# Minibinder mutants against a glutaredoxin domain-containing protein

The target is a glutaredoxin domain-containing protein from Pentapetalae.

Target sequence: MDTITSMVAERPVVIFSRTSSCMSHSIKSLIRSYGANPTVYELDEVANGQAIERALVQHFQCQPSVPAVFIGQQFIGGADQVMSLQVQNQLVPRLIRANAIWVWNRT

Starting binder sequence: SERELRREARRLEEAADRILSRIRDEELYVAAFPRLALAVLAVAVAARDRGLLSRELRRELRRAFYRVMREAPEGSEGAEEYVEFFERTVNQ

The two are predicted to dock like this:
Amino acid sequence: MDTITSMVAERPVVIFSRTSSCMSHSIKSLIRSYGANPTVYELDEVANGQAIERALVQHFQCQPSVPAVFIGQQFIGGADQVMSLQVQNQLVPRLIRANAIWVWNRT
Amino acid sequence: SERELRREARRLEEAADRILSRIRDEELYVAAFPRLALAVLAVAVAARDRGLLSRELRRELRRAFYRVMREAPEGSEGAEEYVEFFERTVNQ
């Protein structure tokens, strides 16, 4: 798991994605709409993408393997978990806590 | 509340009808379709998480969701992801 750990290190938001996945595009768009600037890894465009997908499934139990979202270096989950946070009004607080968006942008 | 969720589902069905049926510009369509799909999915997730998935709300959510999916590009691999997510959510 050192690869995924290093990929999320020092980055407020990381999204593992595939360019062919509409759900990944929706989750990227949702998070960007709050002013975050996520680091996105398109696993269908990187050489070790299949190994990373296997690690997401095996180590983080993320099925489907993308989207997989990390906020503040903590695994949030896939689309289901992100949408649950969204409907509970907890996604923005997580982004603020991770310094993914500025506090003075709050209402 | 179930009343608010039903109102949102109807609103999204109407928005899908007005927006997606009128879009002829591919760039606007690509932007609007995923946002409308995600909006319907959010209402479904909220209903599931709150235990408010009545028979009527499921029916209204299906109508709104499949109205949006009717405009999905044919052969799109991404449309299957939305359908799988939606069906898993409303069949809870």

All structures and binding changes here are computed predictions, not measurements.

1. As far as predicted binding goes, L38N is strongly detrimental. In the starting design, L38 on binder helix 2 rests against target S26 and M83. With asparagine there, the binder cannot be placed on the target with confidence, probably because a polar amide is a poor partner for methionine. The starting design remains the parent sequence, the best so far.

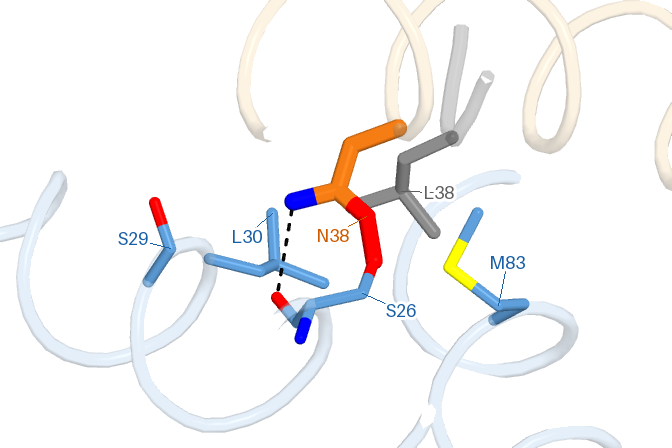
L38N beside target S26, S29, L30 and M83, with the old side chain gray, the new one orange and target residues blue. Only one of the repeated predictions is pictured each time, with dashes for its possible hydrogen bonds; some don't hold up in repeat predictions, and the text doesn't count them.

2. G78S is predicted to leave the binder's hold on the target about as it was. This loop glycine only grazes target C22, and serine makes fuller contact, but the added surface seems too small to matter. G78 stays.

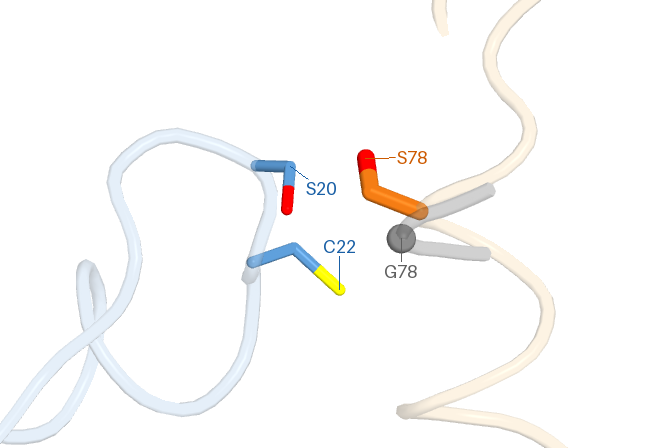
G78S with target S20 and C22.

3. D49N likely makes a far better binder than the parent sequence. Both side chains hydrogen-bond from helix 2 to target S84, so the contacts do not explain the gain. Removing a charge could ease burial at the interface, but that is a tentative reading. D49N is carried forward.

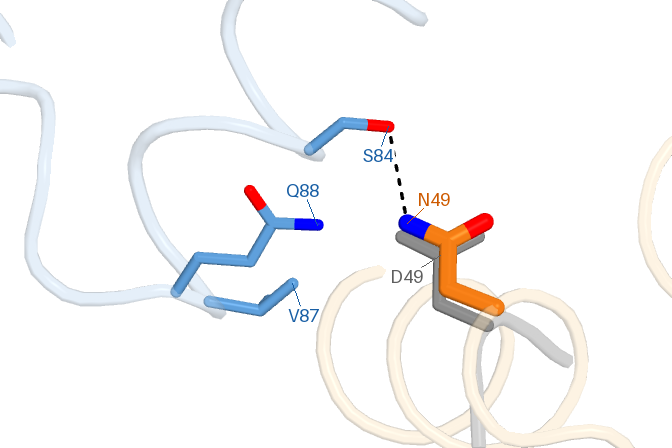
D49N with target S84, V87 and Q88.

4. For V45A, the computed effect on binding is strongly unfavorable. V45 on binder helix 2 lies against target M83, and the mutant yields no reliable bound structure. Trimming valine to a methyl group presumably leaves a gap in the hydrophobic contact. V45 stays.

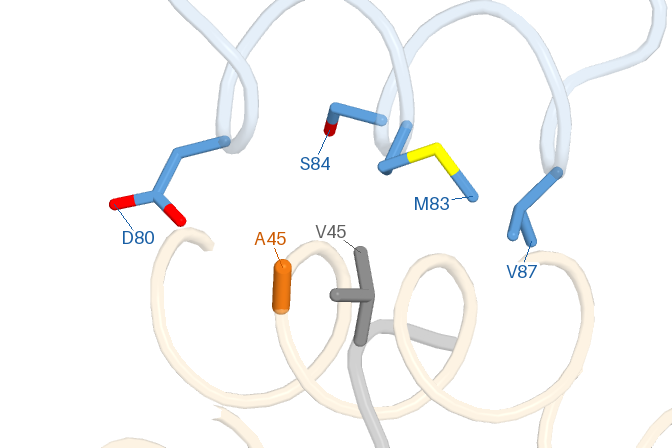
V45A with target D80, M83, S84 and V87.

5. In terms of predicted binding, L38F/A42L is beneficial. On helix 2, phenylalanine keeps the contacts with target S26 and M83 and extends to I27 and L30. Binder A42 only skims target M83 and V87, whereas leucine settles against M83 and Q86. Fuller nonpolar coverage around that methionine plausibly helps, though this mutant alone cannot apportion the credit. Both mutations enter the parent sequence.

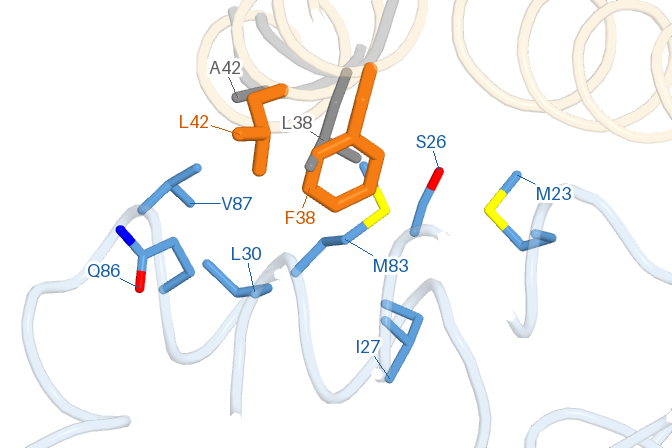
L38F/A42L with target S26, I27, L30, M83, Q86 and V87.

6. P34H tightens the modelled hold on the target. The helix 2 proline has no consistent target contact, while histidine meets target C22 and H25. The gain may come from the new contact, from relieving proline's constraint on the helix, or both. P34H is kept.

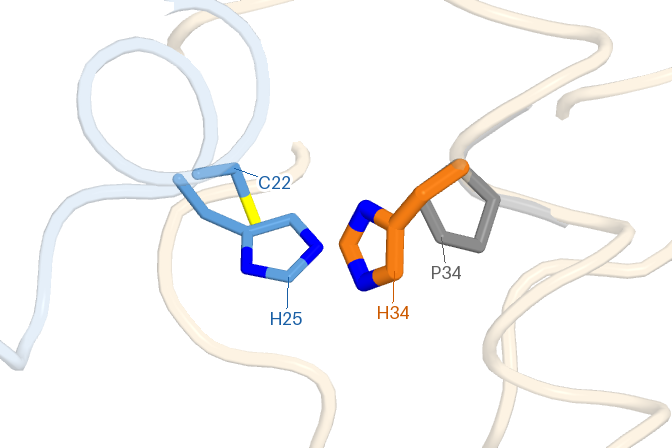
P34H with target C22 and H25.

7. F38L is expected to bind on par with the parent sequence. Leucine gives up target I27 and L30 but retains S26 and M83, and binder L41 gains contact with that methionine. The ring thus appears dispensable, which points to A42L as the likelier source of the gain in mutant 5. F38 stays.

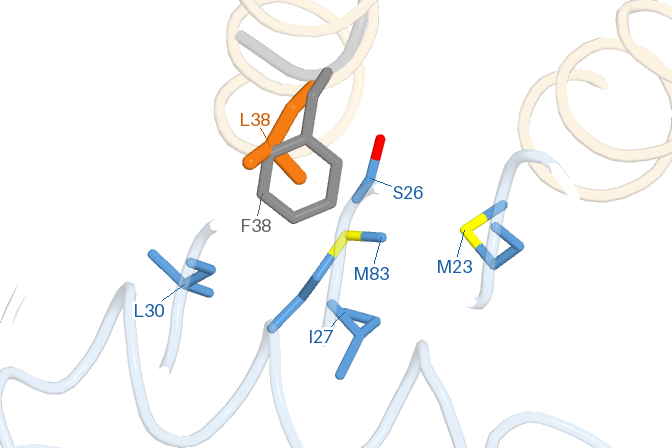
F38L with target M23, S26, I27, L30 and M83.

8. The binding prediction for G78M is neutral. Methionine lies against target S20 and C22, which the loop glycine hardly reaches. Target C22 also gains contact with binder E81 and loses it with binder H34, so the changes may simply offset one another. The mutation is not kept.

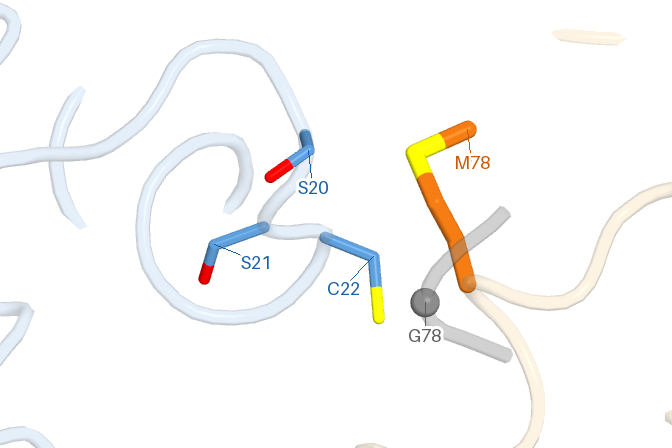
G78M with target S20, S21 and C22.

9. As far as modelled binding goes, Y82F is neutral. Y82 on binder helix 4 hydrogen-bonds to target S26 and the backbone of C22. Phenylalanine loses both bonds but keeps its ring against target C22 and M23, while binder L41 loses contact with M23. The hydroxyl apparently adds little, perhaps because its bonds merely replace bonds to water. Y82 stays.

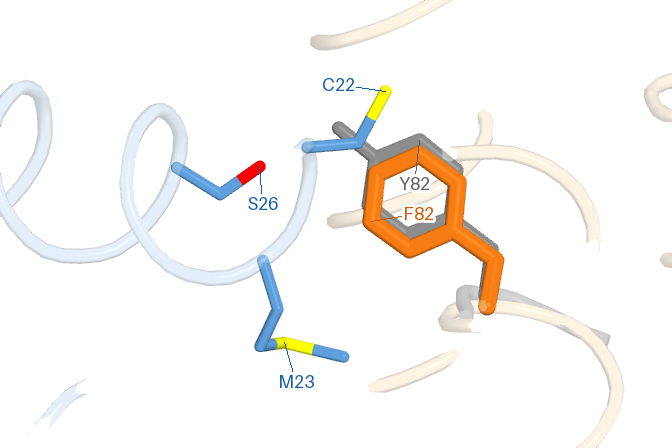
Y82F with target C22, M23 and S26.

10. F38M leaves the predicted hold essentially unchanged. Methionine retains target S26 and M83 without reaching I27 or L30, and binder L41 parts from target M23. Since leucine, phenylalanine and methionine all serve and asparagine does not, hydrophobic character seems to matter more here than exact shape. The parent sequence is unchanged.

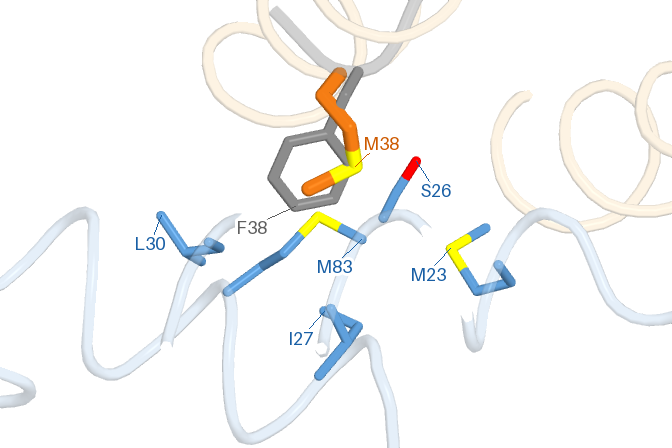
F38M with target M23, S26, I27, L30 and M83.

11. H34E likely binds about as well as the parent sequence. Glutamate trades histidine's contacts with target C22 and H25 for a hydrogen bond to H25. That bond may compensate, or the main benefit at this position may be the absence of proline. H34 stays.

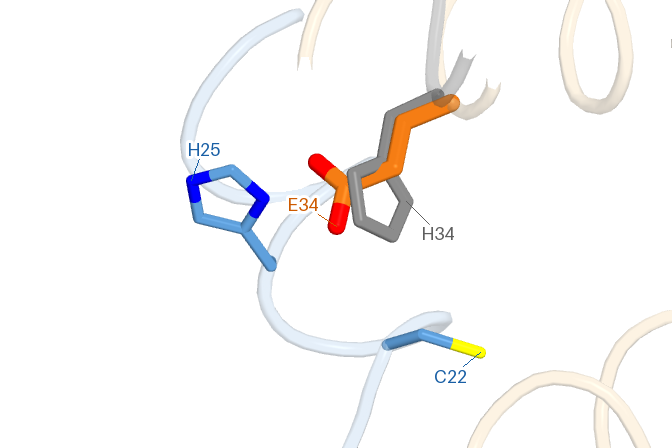
H34E with target C22 and H25.

12. For V45Y/A46V, the predicted effect on binding is strongly unfavorable. On helix 2, tyrosine keeps target M83, adds S84 and V87, and hydrogen-bonds to the backbone of D80, while binder position 46 still touches target V87. However, binder R48 loses its salt bridge to target D80, which pairs with binder R88 instead. Binder L41 and L42 also lose target M23 and V87, respectively. The extra bulk probably disturbs the surrounding fit, but neither mutation can be blamed alone. Both are dropped.

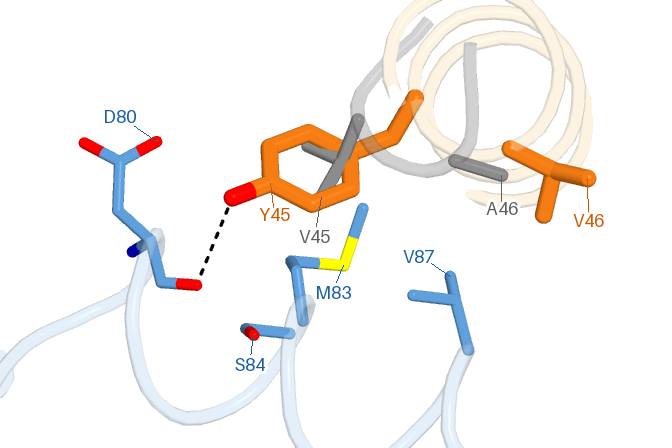
V45Y/A46V with target D80, M83, S84 and V87.

13. In terms of computed binding, F85V is neutral. F85 on binder helix 4 spans target M23, A79, D80 and M83, and valine retains only M23. The contacts do not explain why so much can be given up without a clear cost. F85 stays.

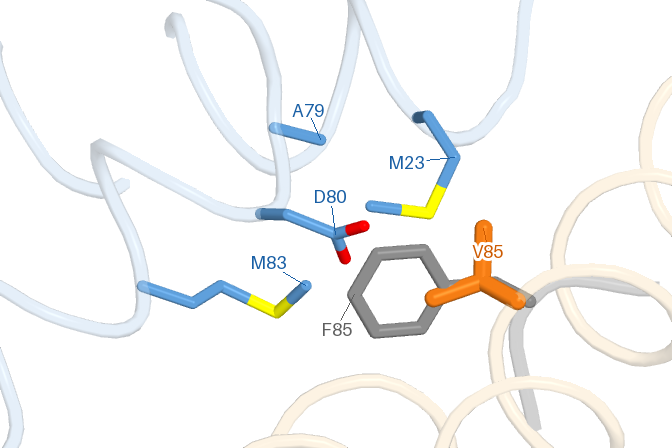
F85V with target M23, A79, D80 and M83.

14. H34I/G78Y leaves the modelled hold much as it was. Isoleucine on helix 2 keeps target H25 but loses C22, and the loop tyrosine, despite its size, only brushes C22. Binder E81 gains contact with that cysteine, while binder L41 loses target M23. Both positions look tolerant, although opposing effects could be cancelling. Neither mutation is kept.

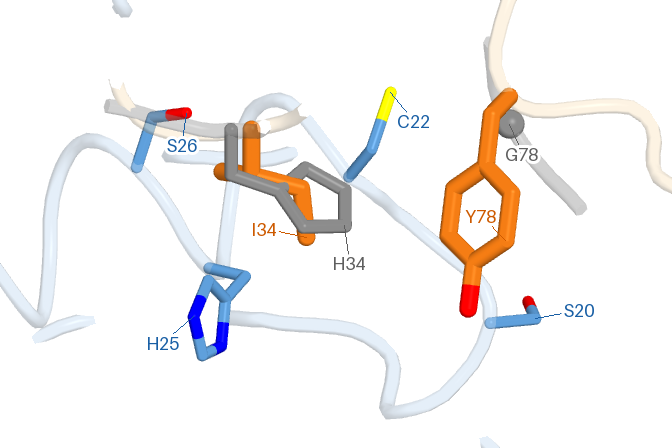
H34I/G78Y with target S20, C22, H25 and S26.

15. R88L is expected to match the parent sequence in binding. The helix 4 arginine has only a glancing contact with target P64, and leucine finds no lasting partner, which suggests a peripheral position. R88 stays.

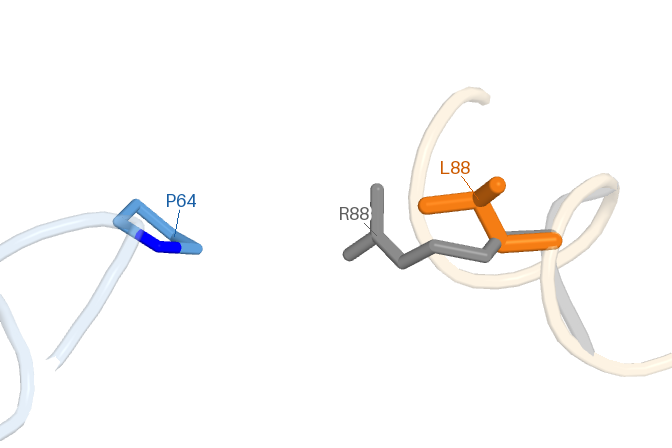
R88L with target P64.

16. The binding prediction for S76L is favorable. The loop serine has no persistent target contact, whereas leucine reaches target C22, and neighboring binder E77 comes to rest against target S20. A longer nonpolar side chain suits the fairly hydrophobic cysteine and may help seat the loop. S76L joins the parent sequence.

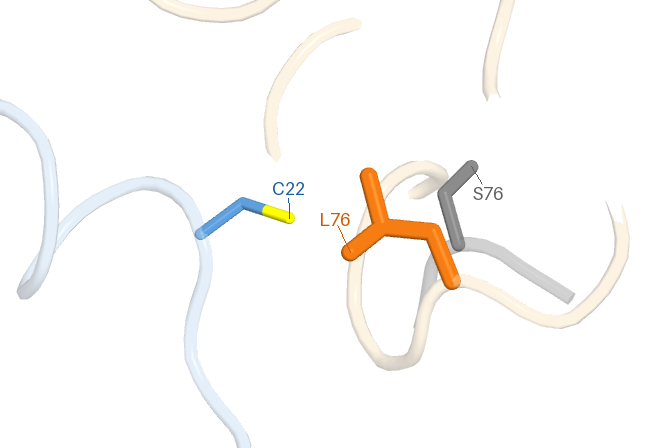
S76L with target C22.

17. As far as predicted binding goes, L42W is detrimental. In the parent sequence, L42 contacts target M83, Q86 and V87. Tryptophan keeps the first two but exchanges V87 for L30, and binder E81 gains a salt bridge with target R18. The large, rigid indole probably fits this site less well than leucine, despite the new contacts. L42 stays.

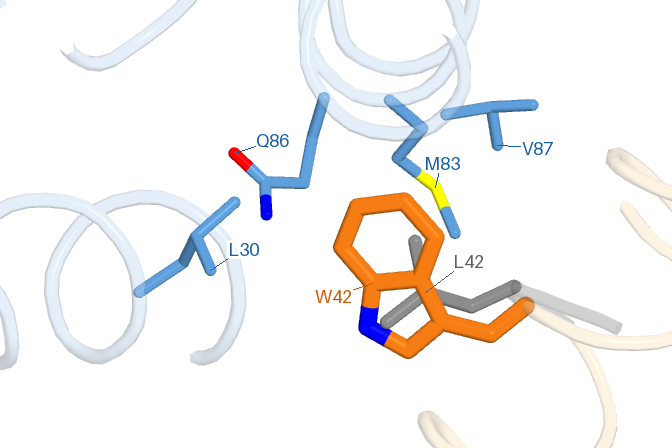
L42W with target L30, M83, Q86 and V87.

18. N49S leaves the computed hold about the same. The shorter serine loses the hydrogen bond to target S84 and only skims V87 and Q88. Target V87 meanwhile contacts binder V45 in place of L42. The hydrogen bond therefore appears inessential in this setting. N49 stays.

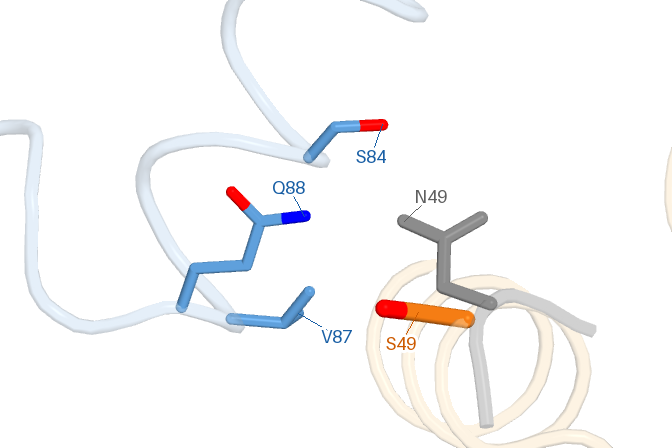
N49S with target S84, V87 and Q88.

19. N49D is predicted to bind on par with the parent sequence. Aspartate keeps the hydrogen bond to target S84, binder R48 adds another to that serine, and binder L42 loses target V87. This reverses the mutation of mutant 3 without undoing its large gain, so a charge here cannot be inherently harmful. The intervening mutations may have made the position less important. N49 stays.

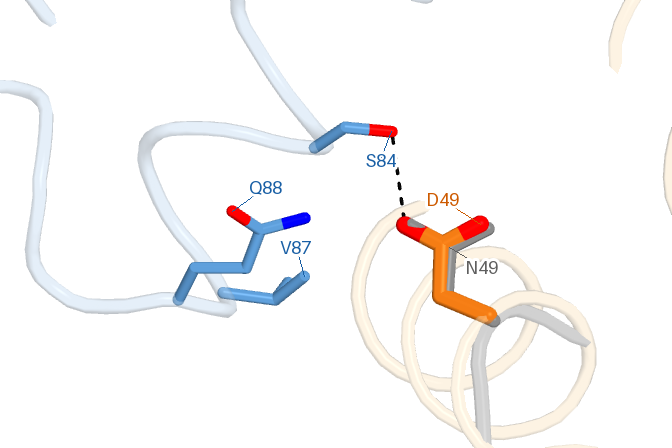
N49D with target S84, V87 and Q88.

The best design overall carries P34H/L38F/A42L/D49N/S76L. It is predicted to bind far better than the starting design, and its interface is modelled with confidence.

Final binder sequence: SERELRREARRLEEAADRILSRIRDEELYVAAFHRLAFAVLLVAVAARNRGLLSRELRRELRRAFYRVMREAPEGLEGAEEYVEFFERTVNQ

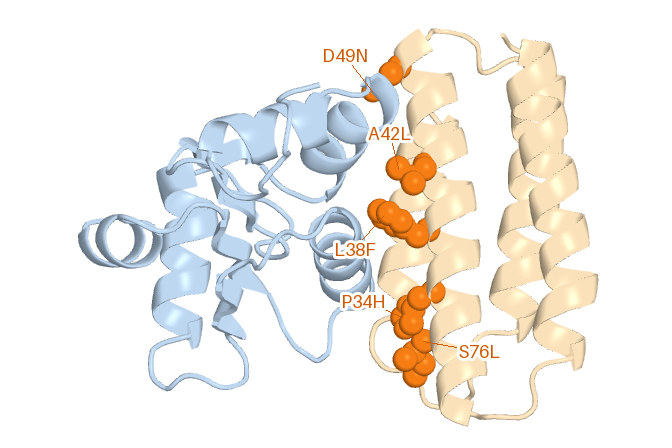
The final complex, with the target pale blue, the binder pale orange and side chains that differ from the start as orange spheres.

The predictions favor a closely fitted hydrophobic face on binder helix 2, centered on target M83. Position 38 needs a sizeable nonpolar side chain, with leucine, methionine and phenylalanine comparable. Leucine does best of the residues tried at 42, as does valine at 45 beside alanine at 46. Binder R48 forms a salt bridge with target D80, though its contribution is not tested alone. Asparagine is the safest choice at 49, although serine and aspartate match it in the final background.

Around target C22 and H25, the predictions favor leucine at binder position 76 and histidine over proline at 34, where glutamate serves equally. On binder helix 4, E81 hydrogen-bonds to target S21 and the backbone of C22 and M23, but is never varied. Either aromatic residue tried serves at 82, and positions 78, 85 and 88 tolerate the mutations made. The changes to avoid lie around target M83: a small polar residue at binder position 38, tryptophan at 42, alanine at 45, and the combined bulk of V45Y/A46V.